A tryptophan on one of the target's helices is the most distinctive residue of this site, which also takes in the N-terminal tail, two phenylalanine-bearing stretches and several acidic side chains. The target is a DUF6879 domain-containing protein from Actinomycetes, possibly a single domain of it. The binder is a 71-residue minibinder that meets it with two helices and the loop between them. Every structure and outcome here is computed, and no binding has been measured.

Target sequence: MPESFDELLAKCSRTALKLEFRDQYMSGDPGYVAWEAGDLDRAVEEYAGWTATARGAIERGVQMKRARVVSEPVSEYITFEHAVTARVNVAAGEQIRWVPRQRVSDLALPGNDVWIFDDSVLQFCLFGGDGRFVANEVNTDPDLVKLCVTAFEAAWERGIDHDQYSVSA

Starting binder: MTTKELIEKYAEEIEHYSKNVAKIAEKLATGAPSKGTQLWEMKEAELALFIRLLAESKKNYAEAVEAYLNQ

Structure prediction before any mutation:
């Protein structure tokens, strides 16, 4: 019986890991649009709902880690994501690392963005070629879970903590 | 699986999917996440999925009940 993201996060008790690969998501996102217009406060406000969701899980004792694999020089979209990360993700208690794609050429990585809950449940996040969200896909195959956990740990180890990563490069 | 076991299975599915439809619709109605964000699009996609699954489980439930009554 399929479970929603909220159900998966509510059942999560130890770790919620996110591995991300895209340099561009939804260009029409109101947070991105506000940031392009020079309104960082508005951009952050558009994600207050996520900050609250993540904080709730972290207050229950869940460790939340996000590894963002990015191509350098970074896109305008990644510049936006970097600009809001402290006030959205880090403020909730997430641990965030940026992973330059050139550092991971030798890794076996999954083909899609993925949430990994308690090293046991995957939720793949599927996007179209234009960056629009298409669907989530839940998978519990132990071999695929192991592939994704291994990929996350390897990418994480090569990552740069958010407070040490500059996008002006 | 017996027809009675199928009725119980589909009844559990209907309950589960109905709860998800209600919870997701409520969150979308409050504007958290903000409309048009990636998180909004994700919740809309989840809502559409659970509406479809609920309809399928209701159909399967009705068929299982009919089969049970005609044994």
């Amino acid at each position: 019986m399929p479970e929603s993201f909220d159900e998966l996060l509510a059942k999560c008790s130890r770790t919620a890991l996110k591995l991300e690969f895209r340099d561009q998501y939804m260009s029409g996102d109101p947070g991105y649009v506000a940031w392009e217009a020079g309104d960082l406060d508005r951009a952050v406000e558009e994600y207050a709902g996520w900050t609250a969701t993540a904080r709730g899980a972290i207050e229950r004792g869940v460790q939340m880690k996000r590894a963002r694999v990015v191509s350098e020089p970074v896109s305008e979209y990644i510049t936006f994501e970097h600009a809001v990360t402290a006030r959205v993700n880090v403020a909730a208690g997430e641990q965030i690392r940026w992973v330059p794609r050139q550092r991971v050429s030798d890794l076996a990585l999954p083909g899609n963005d993925v949430w990994i809950f308690d090293d046991s449940v995957l939720q793949f996040c599927l996007f179209g070629g234009d960056g629009r969200f298409v669907a989530n896909e839940v998978n519990t195959d132990p071999d695929l879970v192991k592939l994704c956990v291994t990929a996350f740990e390897a990418a994480w180890e090569r990552g740069i903590d958010h407070d040490q990563y500059s996008v002006s490069a | 699986m017996t027809t009675k076991e199928l009725i119980e299975k589909y009844a559990e599915e209907i309950e589960h999917y109905s709860k998800n439809v209600a919870k997701i619709a409520e969150k979308l109605a409050t504007g958290a996440p903000s409309k048009g964000t990636q998180l909004w699009e994700m919740k809309e996609a989840e809502l559409a999925l659970f509406i479809r699954l609920l309809a399928e489980s209701k159909k399967n439930y009705a068929e299982a009940v009919e089969a049970y009554l005609n044994q």

Each candidate edits the parent sequence, meaning the best design so far, and is compared with it. All edits are in the binder.

## Candidate 1: positions 12 and 24

The edits p.Glu12Phe and p.Ile24Leu fall in helix 1, where Glu12 grazes target Met1 and Ile24 grazes target Ser4. Basically, the pair pushes predicted binding nowhere, and neither edit is kept. Phe12 packs against Met1, while Leu24 has no steady contact. Covering more of a probably mobile terminus may be worth little.

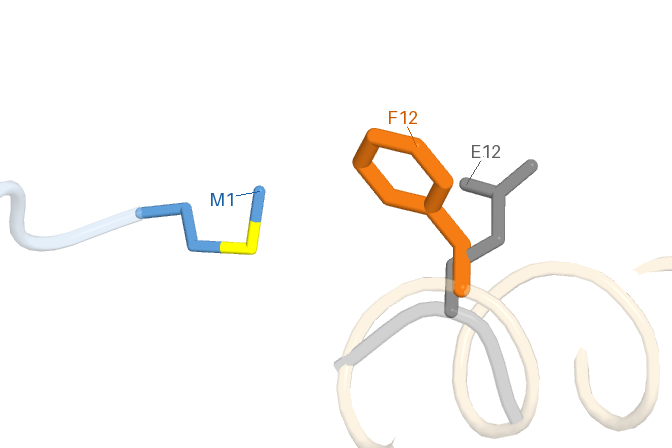
Close-up of p.Glu12Phe beside target Met1, with the old side chain gray, the new one orange and target residues blue. The close-ups each come from a single predicted structure, whose polar contacts are dashed; the text counts only contacts that most of the models share.

## Candidate 2: positions 20 and 46

Here p.Asn20His accompanies p.Glu46Arg. Asn20, in helix 1, hydrogen-bonds to target Ser4 and Glu7. Binder Glu46, in helix 2, lies against target Ser4 and hydrogen-bonds to the backbone of target Phe5. With these edits, the binder is predicted to bind far less readily. The model cannot place it reliably. Arginine cannot accept a backbone amide's hydrogen bond as glutamate can, though either edit could be responsible.

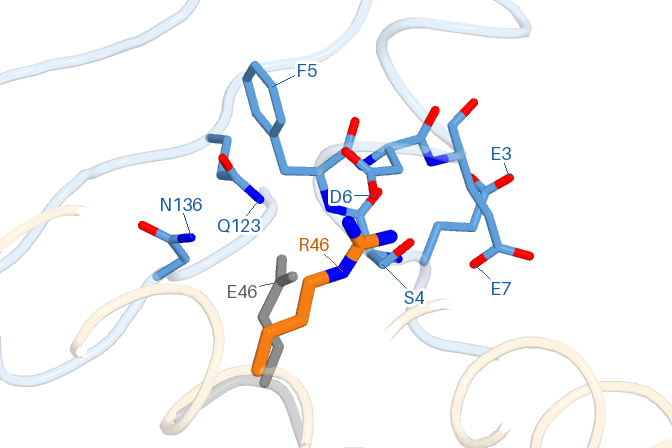
The p.Glu46Arg variant laid onto the parent's pose, near target Ser4, Phe5, Gln123 and Asn136.

## Candidate 3: positions 20 and 43

With p.Asn20Arg and p.Lys43Leu, the binder gives up Asn20's hydrogen bonds and a salt bridge from Lys43, in helix 2, to target Asp6. What this variant does to predicted binding is reduce it. Arg20 forms a salt bridge with target Glu7 but misses Ser4, and Leu43 hardly reaches Asp6. Binder His16 and Gln38 also lose hydrogen bonds, to target Pro2 and Asp29 respectively. The new charge pair apparently cannot repay these losses.

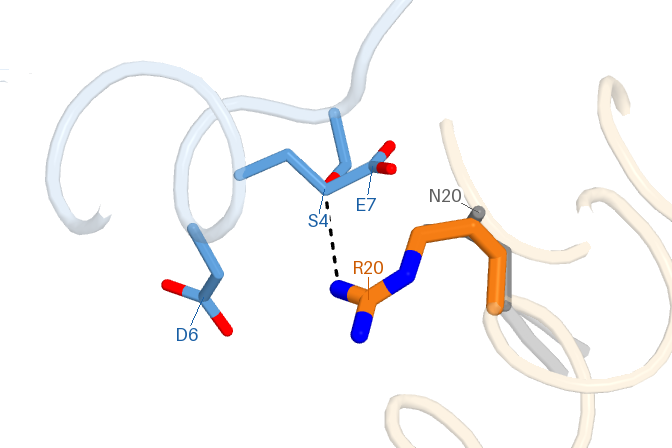
Close-up of p.Asn20Arg with target Ser4, Asp6 and Glu7.

## Candidate 4: position 37

The edit p.Thr37Tyr enlarges a loop residue that nestles against target Asp29, Pro30 and Tyr47. The variant's predicted affinity sinks below that of the parent sequence. Tyr37 keeps Asp29 and Pro30 but trades Tyr47 for target Met26 and Gly28. Binder Ser34 loses its hydrogen bond to the side chain of target Glu46, and binder Gln38 leaves target Asp29 and Phe127. The ring probably displaces the loop.

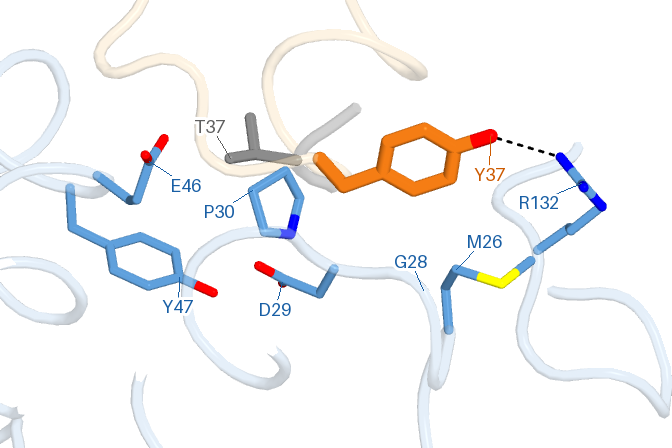
Close-up of p.Thr37Tyr among target Met26, Gly28, Asp29, Pro30 and Tyr47.

## Candidate 5: position 41

In helix 2, p.Glu41Lys reverses the charge of a residue resting on target Met26. Computationally, the binder carrying it binds comparably to the parent sequence, which stays in place. Lys41 still rests on Met26, although binder Met42 slips away from target Phe5 and Asn136. The contact probably uses the aliphatic stem common to glutamate and lysine.

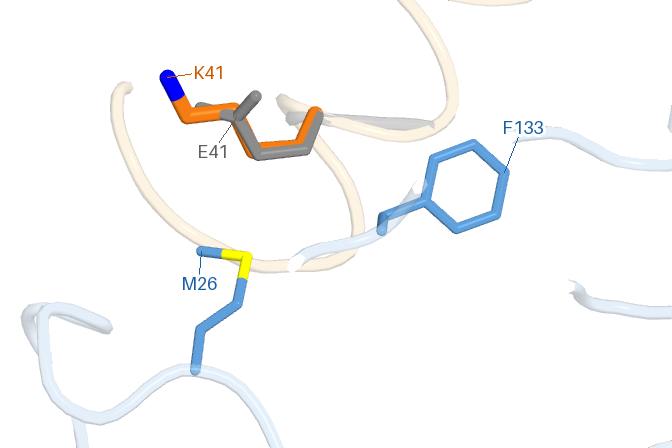
Close-up of p.Glu41Lys with target Met26 and Phe133.

## Candidate 6: positions 13 and 50

Both p.Glu13Asp and p.Phe50Val shorten side chains facing the target's tail. Glu13, in helix 1, touches target Met1, and Phe50, in helix 2, covers target Pro2, Glu3 and Ser4. My read on the pair is a large predicted loss in affinity. No dependable pose emerges. Losing the ring may leave the tail unsupported, and both new residues are poorer helix formers, so the cause is unresolved.

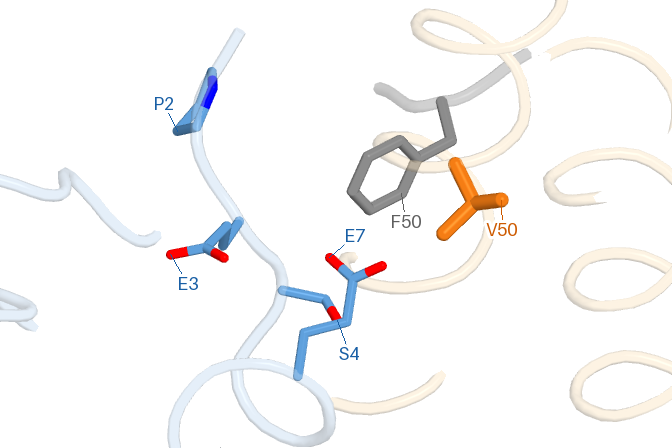
Close-up of p.Phe50Val with target Pro2, Glu3, Ser4 and Glu7.

## Candidate 7: positions 17 and 34

This candidate combines p.Tyr17Trp and p.Ser34Lys. Tyr17, in helix 1, packs against target Met1 and Pro2, while Ser34, in the loop, hydrogen-bonds to both backbone and side chain of target Glu46. Basically, the pair pushes predicted binding sharply downward. The binder's placement becomes uncertain. Lysine complements the glutamate's charge but is probably too long to copy serine's close grip, and tryptophan may crowd the tail.

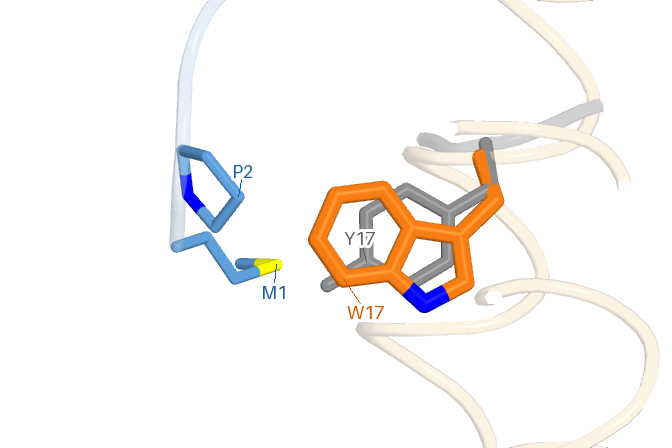
Close-up of p.Tyr17Trp with target Met1 and Pro2.

## Candidate 8: position 39

The edit p.Leu39Phe changes a helix 2 residue that leans on target Trp50. So edited, the binder is predicted to bind more readily, and this becomes the parent sequence. Phe39 keeps Trp50 and also reaches target Phe5, Gly49 and Thr53. The broader ring likely fills a largely hydrophobic hollow that leucine only partly occupies, with the glycine leaving it room.

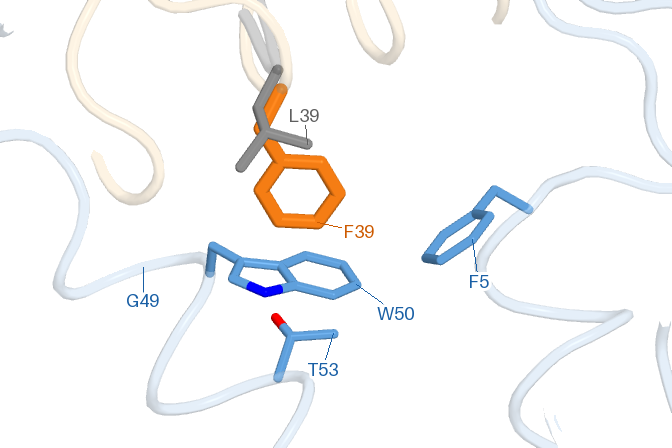
Close-up of p.Leu39Phe with target Phe5, Gly49, Trp50 and Thr53.

## Candidate 9: positions 43 and 49

In helix 2, p.Lys43Tyr removes the salt bridge to target Asp6, and p.Leu49Lys replaces a residue with no steady target contact. What this variant does to predicted binding is improve it, and both edits carry forward. Tyr43 hydrogen-bonds to Asp6 and packs against it, while Lys49 reaches target Pro2. Binder Met42 loses target Asn136, and binder Phe50 loses target Glu3.

Tyrosine offers Asp6 a polar partner plus a packing surface, which the leucine in candidate 3 cannot match. Lysine may suit a partly exposed position on an acidic target. Neither edit can be credited alone.

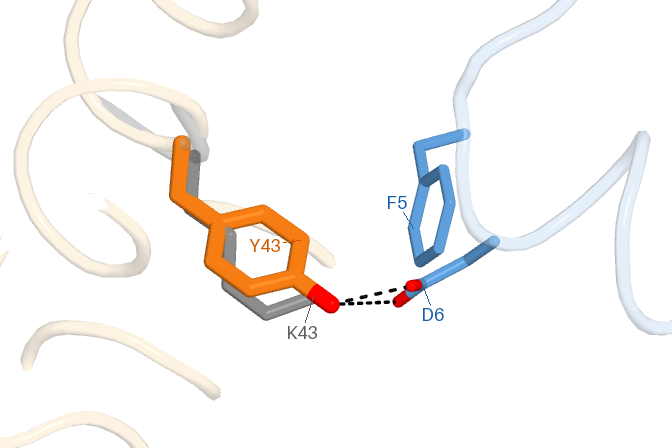
Close-up of p.Lys43Tyr with target Phe5 and Asp6.

## Candidate 10: positions 12 and 46

The edits are p.Glu12His and p.Glu46His. In the current parent, Glu12 touches target Met1. Binder Glu46 packs against target Ser4 and Phe5 and hydrogen-bonds to the Phe5 backbone and target Asn136. The variant's predicted affinity sinks far below the parent's. No reliable complex is modelled. Since position 12 tolerates phenylalanine in candidate 1, the lost carboxylate at 46 is the likelier cause.

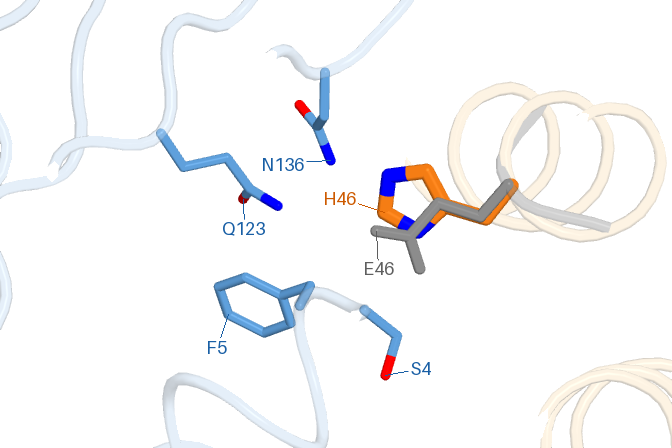
The p.Glu46His variant laid onto the parent's pose, near target Ser4, Phe5, Gln123 and Asn136.

## Candidate 11: position 3

Near the start of helix 1, p.Thr3Ala replaces a residue that makes no lasting contact with the target. Computationally, this binder performs comparably to the parent sequence, and the edit is dropped. Ala3 is equally remote from the interface, which probably explains the indifference.

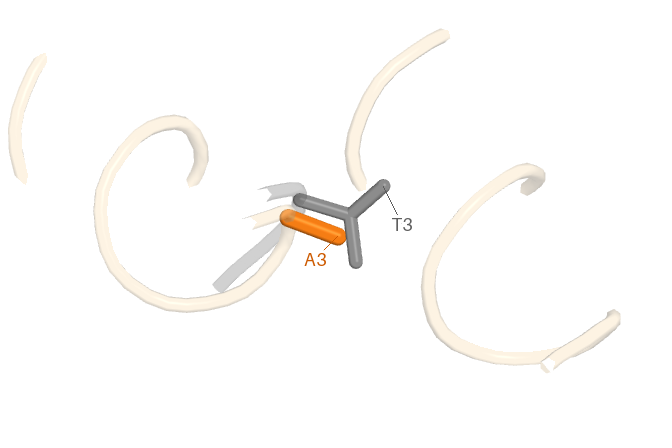
Close-up of p.Thr3Ala, with no target residue near enough to draw.

## Candidate 12: positions 20 and 36

Here p.Asn20Glu changes the hydrogen-bond partner of target Ser4 and Glu7, and p.Gly36Arg changes a loop residue that skims target Met26, Asp29 and Pro30. My read is a large predicted loss in affinity. The model finds no convincing arrangement. Glu20 would face the like charge of target Glu7, and arginine may not fit where the loop passes so close. Either could suffice.

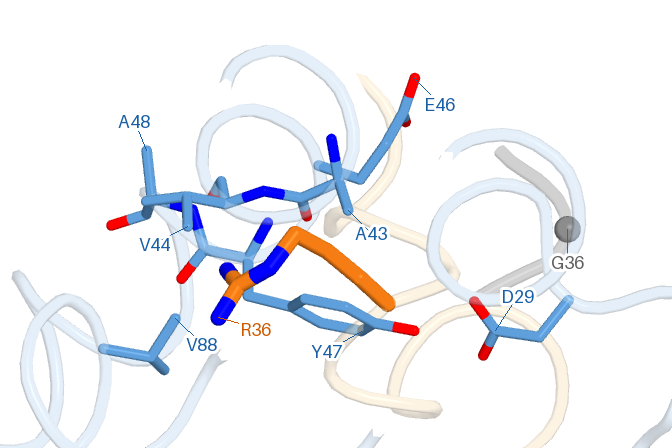
The p.Gly36Arg variant laid onto the parent's pose, near target Asp29, Val44, Glu46 and Tyr47.

## Candidate 13: position 50

The edit p.Phe50Tyr adds a hydroxyl to the binder ring that now rests on target Ser4. Basically, it pushes predicted binding nowhere and is not retained. Tyr50 keeps that packing and hydrogen-bonds to the backbone of target Pro2 and Ser4, while binder Glu46 stops packing against target Phe5. The new bonds may merely replace bonds to water.

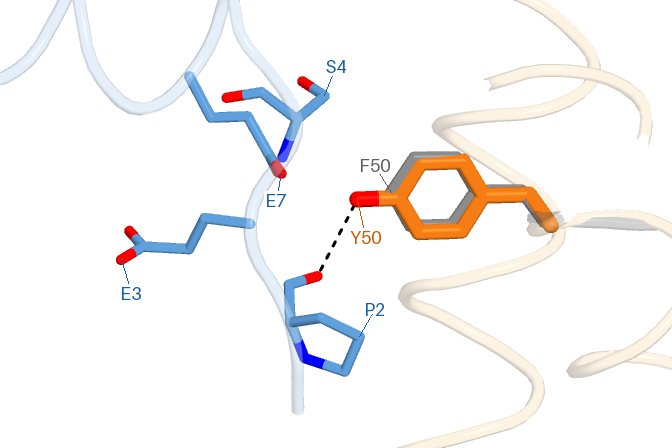
Close-up of p.Phe50Tyr with target Pro2, Glu3, Ser4 and Glu7.

## Candidate 14: positions 20 and 53

This candidate pairs p.Asn20His, at the residue bonded to target Ser4 and Glu7, with p.Leu53Met, at a helix 2 residue touching target Pro2. The edited binder is predicted to bind less readily. His20 packs against target Glu3, Ser4 and Glu7 without hydrogen bonding, and Met53 keeps Pro2. Binder Phe50 regains target Glu3, but binder Tyr17 loses target Met1 and binder Phe39 loses target Gly49.

The missing asparagine bonds are a plausible cause. A pose survives with His20 here, which also points toward Arg46 in candidate 2, although the parents differ.

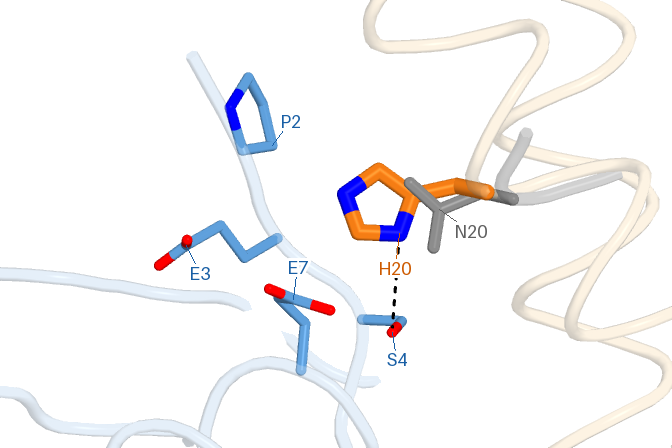
Close-up of p.Asn20His with target Pro2, Glu3, Ser4 and Glu7.

## Candidate 15: positions 38 and 39

The edits p.Gln38Arg and p.Phe39Leu are neighbors in helix 2. Gln38 packs against target Phe127 and bonds through its backbone to target Asp29, while Phe39 occupies the hollow by target Trp50. What the variant does to predicted binding is reduce it greatly. Its pose cannot be trusted. Restoring leucine presumably surrenders the gain of candidate 8, but earlier designs dock with Leu39, so the longer, charged Arg38 probably contributes.

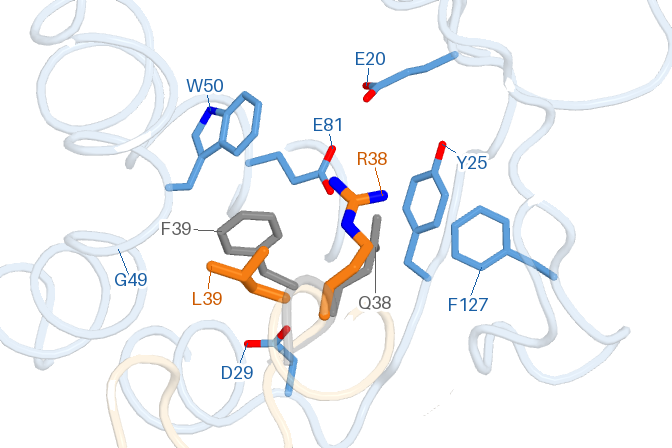
The p.Gln38Arg and p.Phe39Leu variant laid onto the parent's pose, near target Tyr25, Asp29, Trp50 and Phe127.

## Candidate 16: position 32

In the loop, p.Ala32Leu enlarges a residue that just brushes target Gly49. The variant's predicted affinity stays level with the parent sequence, so alanine remains. Leu32 packs against Gly49, but this contact at the rim probably buries too little surface to matter.

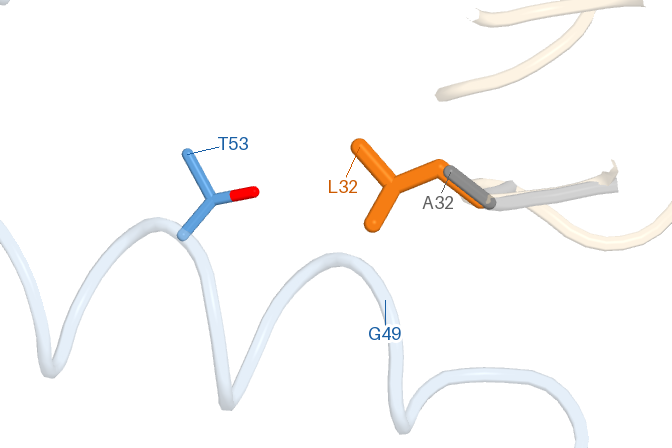
Close-up of p.Ala32Leu with target Gly49 and Thr53.

## Candidate 17: position 46

The edit p.Glu46Asp shortens the binder side chain that packs against target Ser4 and Phe5 and bonds to the Phe5 backbone and target Asn136. Computationally, this binder compares unfavorably with the parent sequence. Asp46 keeps the hydrogen bonds but loses the packing, and binder Phe39 loses target Phe5. New contacts from binder Gln38, Met42 and Phe50 to target Tyr47, Asn136 and Glu3, respectively, do not compensate. The shorter reach probably forces the helix to shift, so length matters as well as charge.

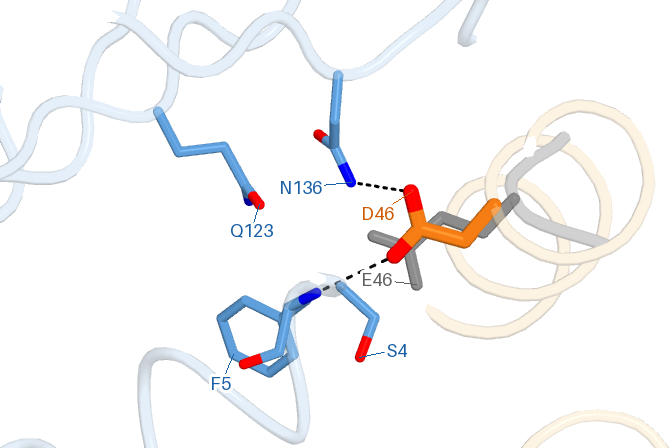
Close-up of p.Glu46Asp with target Ser4, Phe5, Gln123 and Asn136.

## Candidate 18: positions 12 and 46

With p.Glu12Lys and p.Glu46Ala, the binder changes a contact with target Met1 and removes the carboxylate bonded to target Phe5 and Asn136. My read is again a large predicted loss in affinity. The binder has no well-defined placement. Alanine offers neither glutamate's reach nor its hydrogen bonds, making it the likelier cause, though Lys12 is not tested separately.

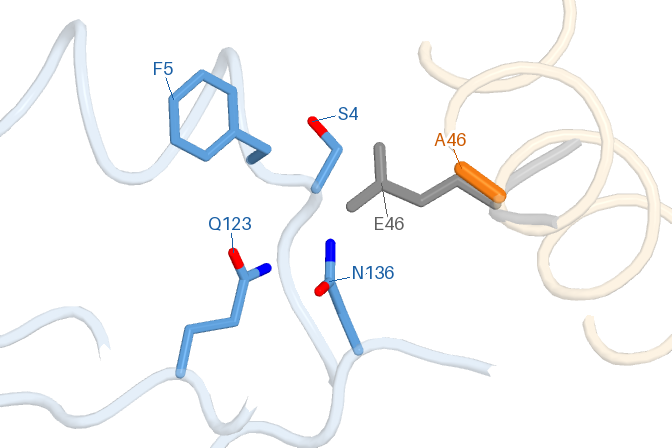
The p.Glu46Ala variant laid onto the parent's pose, near target Ser4, Phe5, Gln123 and Asn136.

## What the target wants

The best design is candidate 9, carrying p.Leu39Phe, p.Lys43Tyr and p.Leu49Lys. Its interface is modelled with confidence, and its predicted binding is far better than the starting binder's.

Final binder: MTTKELIEKYAEEIEHYSKNVAKIAEKLATGAPSKGTQFWEMYEAELAKFIRLLAESKKNYAEAVEAYLNQ

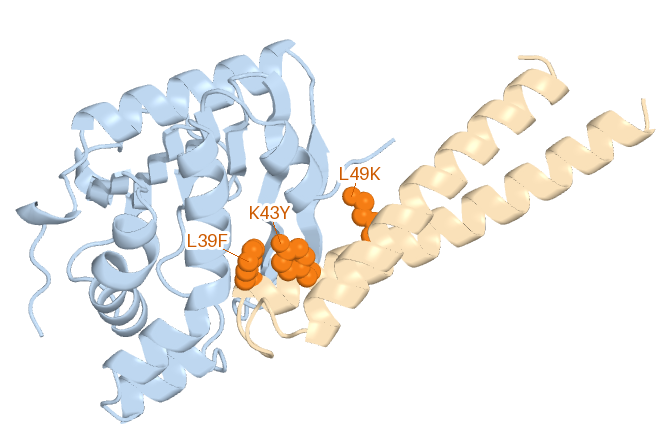
The whole final complex, with the target pale blue, the binder pale orange and side chains that differ from the start as orange spheres.

The predictions favor phenylalanine at binder position 39, filling the hollow between target Phe5 and Trp50, and glutamate at 46, reaching the target's Phe5 backbone and Asn136. Aspartate at 46 falls short, and every candidate lacking an acid there loses its pose, though each has a second edit. Tyr43 against target Asp6 and Lys49 against target Pro2 are favored as a pair.

Along the target's tail, the predictions support binder Asn20 for its hydrogen bonds to target Ser4 and Glu7, although its replacements are never tested alone. Either phenylalanine or tyrosine serves at binder position 50. Around the binder's loop, they favor keeping Thr37 compact and, less certainly, retaining Ser34, Gly36 and Gln38.

The changes to avoid are added bulk in that close-fitting stretch, shortened side chains facing the tail, and trading well-placed hydrogen bonds for charge alone. Extra packing at binder positions 12 and 32, or a charge reversal at 41, brings no predicted benefit.